# Substitutions in a minibinder against a mannitol-specific enzyme IIA

The target was the mannitol-specific phosphotransferase enzyme IIA component from Bacillus subtilis.

Target sequence: MQVLAKENIKLNQTVSSKEEAIKLAGQTLIDNGYVTEDYISKMFEREETSSTFMGNFIAIPHGTEEAKSEVLHSGISIIQIPEGVEYGEGNTAKVVFGIAGKNNEHLDILSNIAIICSEEENIERLISAKSEEDLIAIFNEVN

Starting binder sequence: MSAFGRYLKNVANVFGVDVDDEEFWREAPEVIELYNRIKASGDEREQIELLKEMLAKLKAFLR

In silico complex, binder last:
């Protein structure tokens, strides 16, 4: 199963809250068979410890360490929110990556996202992408 | 603290580590060295290359 597939991407979404954004990111992973239905609650549990806001309009919600039993396949969901959503502490998220990693693969996924999002040009490309293929191409360029 | 320095701290937090923790400094000196070199760098290309190295070391430490 591909870590990032076209079906994992939701372009041009509007959400009204941080909680809605996290739920949509997790539900996309559920709907495409990456995680069980209990994974969303583990994502909220992780977020309670400290925010998963990474900077540059990017958030990367994921489950707690104990949530690994809920992960069926490693995967990334991408929720593009051009109008932004409040993500706590005055932060605005415009791209939300739902992350699930099997066998500690989450470390590699987090690393790749951190490298991509360290460049302002890539942030603009993520926010303004008009197709799922454009988002997938950004990830393929890092490798 | 600079915007990139704040980004680095957020990235470390997502990995479950606190770069301001003295116990972490002692246990992962290579990661802390790279973190400090990135903060001191004024060159974006250098910062990104050092970030890749820091993340590789951080992943190895967490394994």
């Amino acid at each position: 199963m591909q870590v990032l597939a076209k079906e994992n991407i939701k372009l041009n979404q509007t959400v009204s809250s941080k909680e809605e954004a996290i739920k949509l990111a997790g539900q996309t992973l559920i709907d495409n068979g990456y995680v069980t239905e209990d994974y969303i609650s583990k994502m909220f549990e992780r977020e309670e410890t400290s925010s998963t806001f990474m900077g540059n309009f990017i958030a990367i919600p994921h489950g707690t360490e104990e949530a690994k039993s809920e992960v069926l396949h490693s995967g990334i969901s991408i929720i593009q929110i051009p109008e932004g959503v409040e993500y706590g502490e005055g932060n605005t998220a415009k791209v939300v990556f739902g992350i699930a990693g099997k066998n500690n693969e989450h470390l590699d996924i987090l690393s790749n996202i951190a490298i991509i999002c360290s460049e302002e040009e890539n942030i603009e490309r993520l926010i303004s992408a008009k197709s799922e293929e454009d988002l997938i191409a950004i990830f393929n360029e890092v490798n | 603290m600079s915007a990139f320095g704040r980004y680095l701290k957020n990235v470390a937090n997502v990995f479950g580590v606190d770069v301001d923790d003295e116990e972490f400094w002692r246990e992962a000196p290579e990661v802390i060295e790279l973190y400090n070199r990135i903060k001191a760098s004024g060159d974006e290309r250098e910062q990104i290359e050092l970030l890749k190295e820091m993340l590789a070391k951080l992943k190895a430490f967490l394994r």

All structures and binding outcomes described here were predicted by computation, and none was measured in an assay.

## Step 1: E44L+K59A

With E44L+K59A, predicted binding worsened, and the starting sequence remained the working design. Binder Lys59, on helix 4, had rested against target Leu107 and Ser111 and formed a salt bridge with Asp108, whereas alanine only grazed Leu107. On the same helix, Leu44 lost the glutamate's marginal contact with target Glu119. The missing salt bridge and packing seemed the likelier cause, though neither substitution was tried alone.

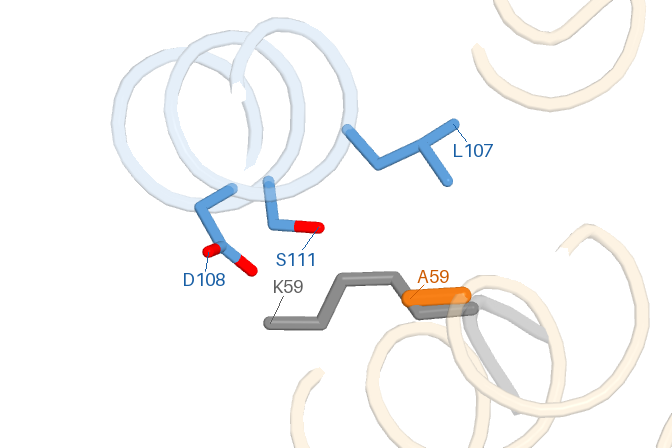
K59A with target Leu107, Asp108 and Ser111, showing the old side chain in gray, the new one in orange and target residues in blue. Each close-up shows one of several predicted models, with close polar atoms joined by dashes; the text follows the consensus of the predictions, so the two can differ.

## Step 2: V19P+K39R

The affinity of V19P+K39R was estimated to be close to that of the working design, and the pair was not kept. Binder position 19 lay in a loop and position 39 on helix 3, and neither engaged the target before or after. The loop apparently tolerated a rigid proline, while arginine preserved the lysine's charge.

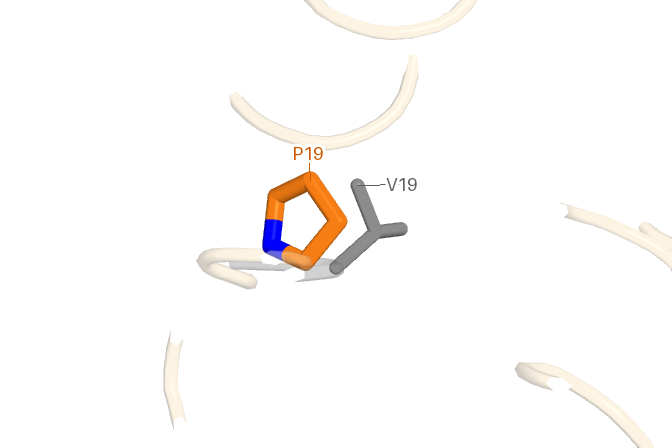
V19P, with no target residue near enough to draw.

## Step 3: V14M+R63N

The V14M+R63N variant was predicted to bind about as well as the working design and was set aside. On binder helix 1, Val14 had packed against target Ile60 and Leu110; methionine kept Ile60 but exchanged Leu110 for Thr52. At the binder's C-terminus, Asn63 hydrogen-bonded to target Asn104, which arginine had only brushed. Binder Asn13 also gained a hydrogen bond to target Arg46, but these rearrangements brought no evident net benefit.

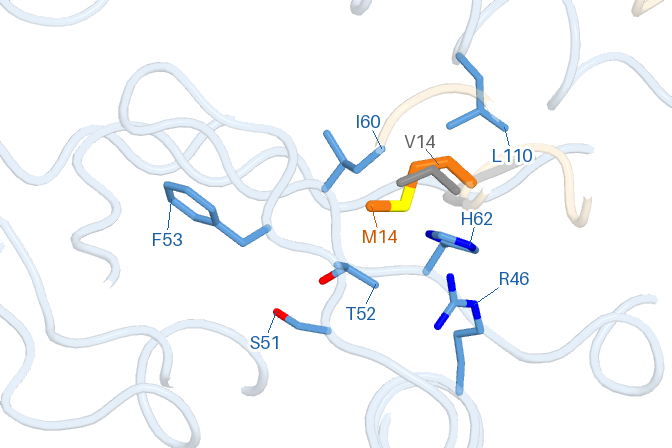
V14M among target residues including Thr52, Ile60, His62 and Leu110.

## Step 4: E33A+L51F

As a variant of the working design, E33A+L51F was modelled as an equally effective binder, and it was not adopted. Binder Leu51, on helix 4, had skimmed target Ala114, Ile115 and Ser118, and the larger phenylalanine settled against all of them. Position 33, on binder helix 3, stayed off the interface. There appeared to be room for a ring at position 51, but little reward for filling it.

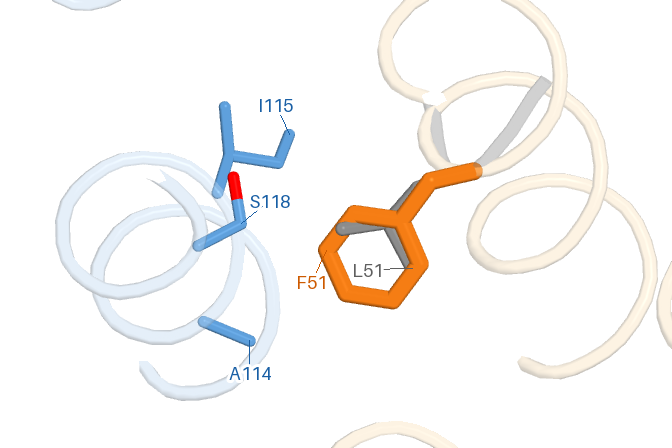
L51F beside target Ala114, Ile115 and Ser118.

## Step 5: I32Y+R63Q

With I32Y+R63Q, predicted binding improved slightly, and this became the working design. Binder Gln63 packed against target Asn104, where arginine had made only glancing contact with Asn104 and Leu107. On binder helix 3, neither isoleucine nor tyrosine at position 32 held a contact with the target. The better-seated terminus may have helped, but so may an indirect effect of the tyrosine.

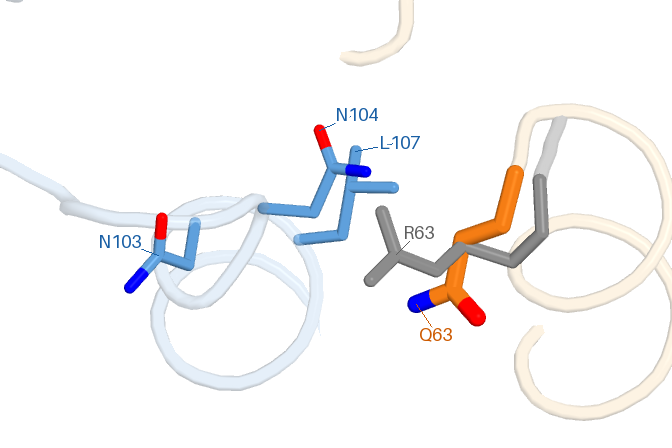
R63Q with target Asn103, Asn104 and Leu107.

## Step 6: A12L+E33A+Q63R

The affinity of A12L+E33A+Q63R was estimated to be slightly higher than that of the working design, so all three substitutions were carried forward. The restored binder Arg63 traded glutamine's packing on target Asn104 for a salt bridge with Asp108, which it had not made at the start. Binder Lys59 now packed against that aspartate too, while binder Phe4 lost its contact with target Ser118.

Binder positions 12, on helix 1, and 33 remained out of contact. Stronger charge pairing around target Asp108 was a plausible explanation, though it could not be separated from the other substitutions.

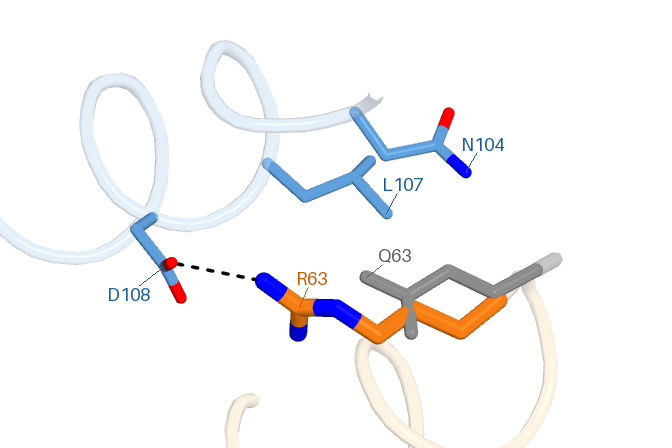
Q63R with target Asn104, Leu107 and Asp108.

## Step 7: Y32I+E49R

The Y32I+E49R variant was expected to bind less well, and the working design stood. Neither binder position 32 nor position 49, on helix 4, had a lasting contact with the target in either form. Elsewhere, binder Tyr7 and Arg63 actually gained packing, on target Gly55 and Asn104 respectively. The contacts did not explain the decline.

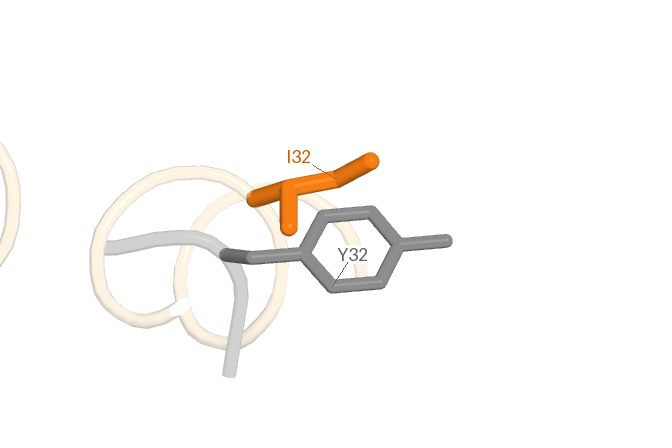
Y32I, with no target residue within drawing distance.

## Step 8: W25Q+Y32I+E49R

Relative to the working design, W25Q+Y32I+E49R was computed to be a comparable binder, and it was not retained. None of these positions engaged the target, although binder Phe4 regained target Ser118 and binder Lys59 lost its packing on target Asp108. The only difference from the previous variant was W25Q, on helix 2, so glutamine seemed to offset the cost of the other two substitutions by some indirect route.

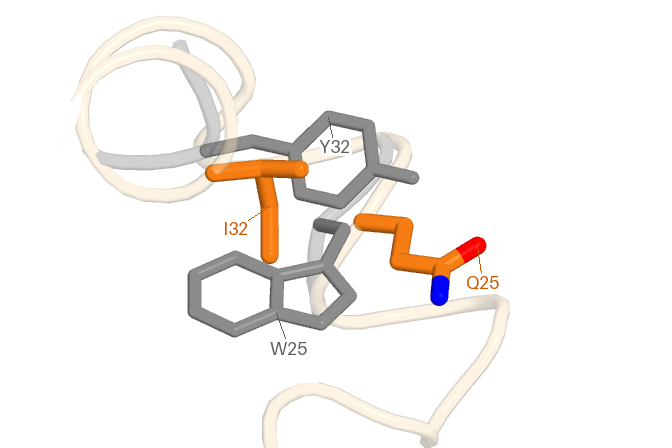
W25Q and Y32I, with no target residue close enough to show.

## Step 9: I48M+L62V

With I48M+L62V, both on binder helix 4, modelled binding weakened, and the pair was dropped. Met48 kept the isoleucine's contact with target Glu119 and reached Ile115, while the shorter Val62 still met target Leu107. Binder Phe4 and Tyr7 gained contacts, but binder Lys59 came away from target Ser111. Valine suits a helix less well than leucine and may have loosened this end, though the methionine could also have been responsible.

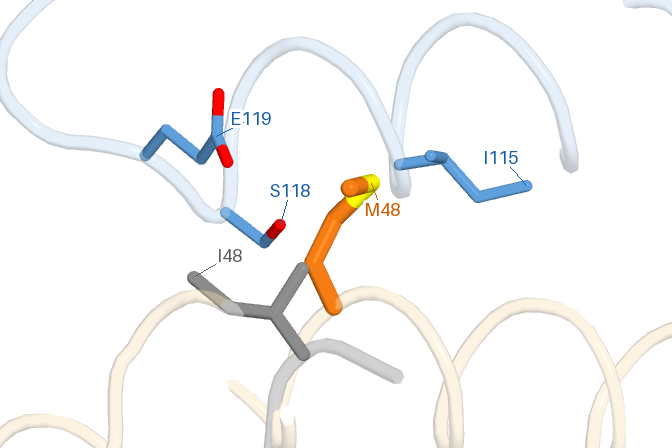
I48M beside target Ile115, Ser118 and Glu119.

## Step 10: L8T+W25Q

The estimated affinity of L8T+W25Q was higher than that of the working design, which it replaced. Neither binder position 8, on helix 1, nor position 25 made steady contact with the target before or after. Near position 8, however, binder Phe4 recovered target Ser118 and binder Tyr7 added target Gly55. Smaller, more polar side chains may have let helix 1 settle differently, but the contribution of each was not isolated here.

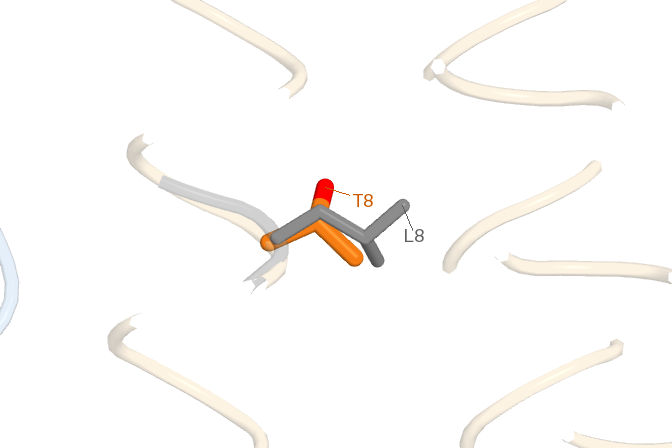
L8T, with no target residue near enough to appear.

## Step 11: Y7F+V11M+R63M

The Y7F+V11M+R63M variant was predicted to bind far worse and was discarded. On binder helix 1, Tyr7 had hydrogen-bonded to the backbone of target Ala114 and Ser118; phenylalanine, lacking the hydroxyl, lost those bonds but kept most of the packing. A turn along, Met11 touched target Met54 and Ala114, as valine had. Binder Met63 gave up the salt bridge to target Asp108 and lay against Asn104.

A new salt bridge from binder Arg45 to target Glu119 evidently did not compensate. Lost polar contacts and added bulk at position 11 were both possible causes.

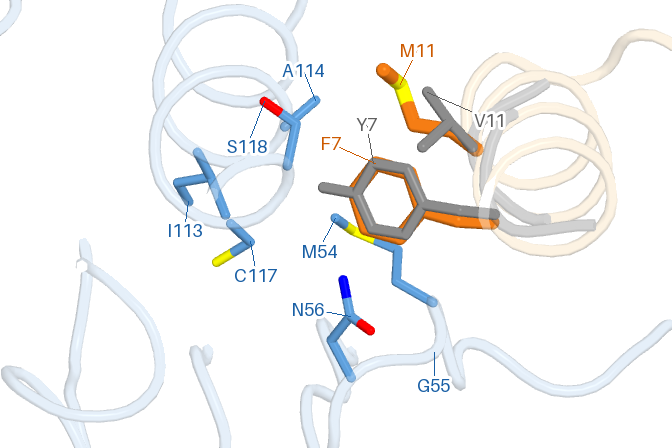
Y7F and V11M with target residues including Met54, Ala114, Cys117 and Ser118.

## Step 12: V14W+L55F

As a variant of the working design, V14W+L55F was modelled as a far weaker binder, and it went no further. Binder Val14 had fitted against target Thr52, Ile60 and Leu110, with its backbone hydrogen-bonded to His62. Tryptophan spread onto target Ser51 and Met54 and lost Leu110 and His62. On binder helix 4, Phe55 added target Ala114 to the leucine's contacts with Ser111 and Ile115.

Meanwhile, binder Tyr7 lost target Met54, Gly55 and Cys117, suggesting that one or both larger rings had pushed helix 1 out of place.

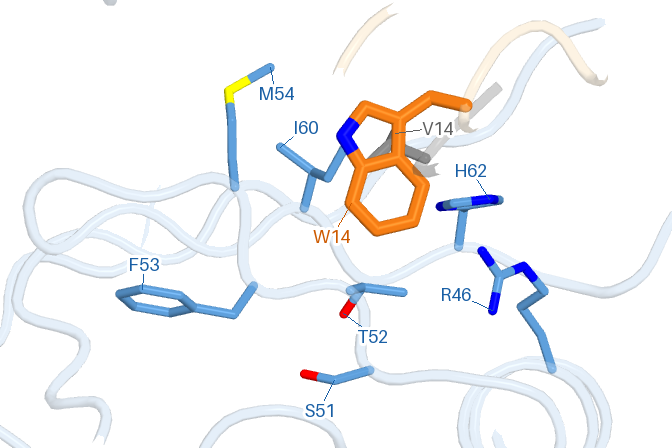
V14W among target residues including Ser51, Thr52, Met54, Ile60 and His62.

## Step 13: Y7F+K59R

With Y7F+K59R, predicted binding held, and the working design was unchanged. Binder Phe7 again lacked the hydrogen bonds to the target backbone but packed against Met54, Ala114, Cys117 and Ser118. Binder Arg59 preserved the lysine's packing and its salt bridge with target Asp108, adding a hydrogen bond to Ser111. Either the tyrosine hydroxyl mattered little or arginine made up for it, so Y7F alone seemed unlikely to explain the large drop in step 11.

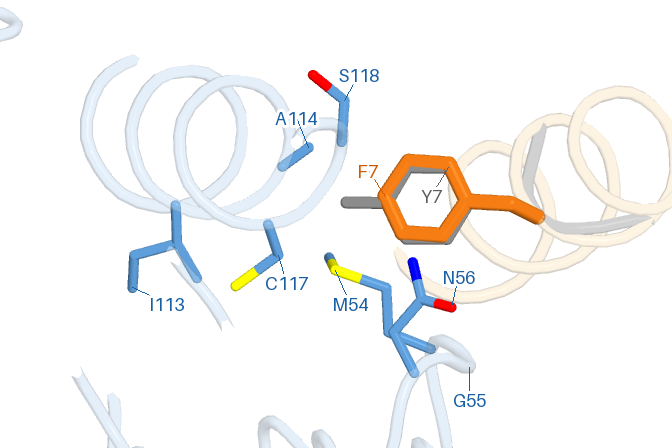
Y7F with target residues including Met54, Gly55, Ala114 and Ser118.

## Step 14: I48Q+L51K+R63Y

The affinity of I48Q+L51K+R63Y was estimated to be far below that of the working design, and it was rejected. Binder Gln48 exchanged packing on target Glu119 for a hydrogen bond to Ser118. Binder Lys51 reached further than leucine, lying against target Ile115 and hydrogen-bonding to Ser118 and the backbone of Ala114. Binder Tyr63 engaged target Asn104 and Leu107 in place of the Asp108 salt bridge.

The new hydrogen bonds may not have repaid the loss of that bridge or the cost of stripping water from polar side chains.

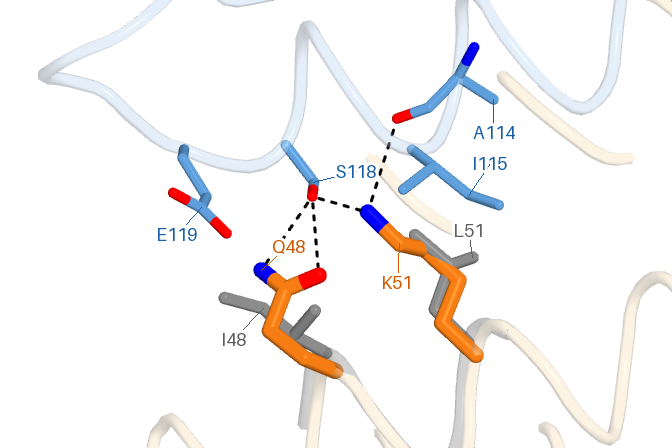
L51K and I48Q with target Ala114, Ile115, Ser118 and Glu119.

## Step 15: F4E+N13A

The F4E+N13A variant was expected to bind worse and was not kept. Both substitutions removed contacts from binder helix 1. Phe4 had leaned on target Ser118, whereas glutamate found no stable partner. Asn13 had hydrogen-bonded to target Ser50, to the backbone of Ser51 and, through its own backbone, to Arg46; alanine merely brushed Arg46. Either loss could have outweighed the packing that binder Leu51 gained on target Ile115.

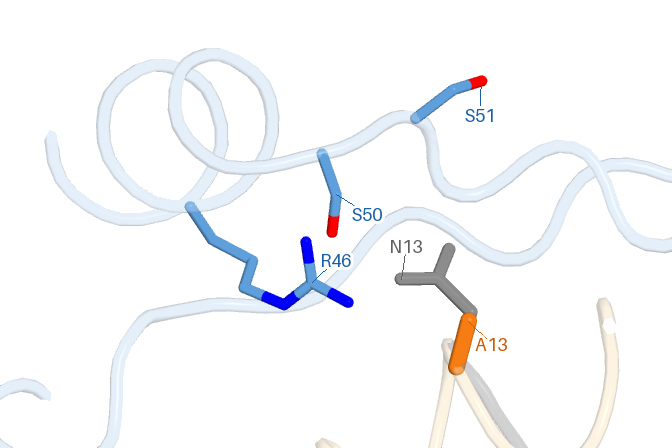
N13A with target Arg46, Ser50 and Ser51.

## The final design: L8T+A12L+W25Q+I32Y+E33A

The working design from step 10 was the best overall. It was predicted to bind far better than the start, with a confidently modelled interface.

Final binder sequence: MSAFGRYTKNVLNVFGVDVDDEEFQREAPEVYALYNRIKASGDEREQIELLKEMLAKLKAFLR

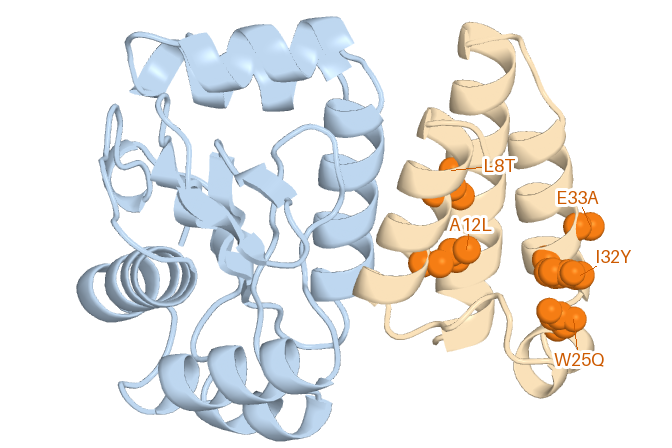
The final complex, with the target in pale blue, the binder in pale orange and side chains that differ from the start as orange spheres.

## What the predictions favored

Binder helices 1 and 4 carried the interface. None of the five retained substitutions made steady contact with the target, so they presumably acted by adjusting how the contact residues were presented.

On helix 1, the predictions favored an aromatic ring at position 7 against target Met54, Cys117 and Ser118, with binder Phe4 also on Ser118. Binder Asn10 and Asn13 supplied hydrogen bonds to the target loop spanning Ser50 to Met54. Compact hydrophobic residues suited binder positions 11 and 14, although methionine was tolerated at 14, and binder Phe15 covered target Leu107, Leu110 and Ser111.

On helix 4, they favored aliphatic side chains at positions 48, 55 and 62, which with Lys52 lined the target surface from Leu107 to Glu119. Target Asp108 was best matched by lysine or arginine at binder position 59, supported by the terminal Arg63.

The changes to avoid, each seen only alongside other substitutions, were removing those positive charges once they were paired, putting large rings at binder positions 14 and 55, making positions 48 and 51 polar, and giving up the contacts of Phe4 and Asn13.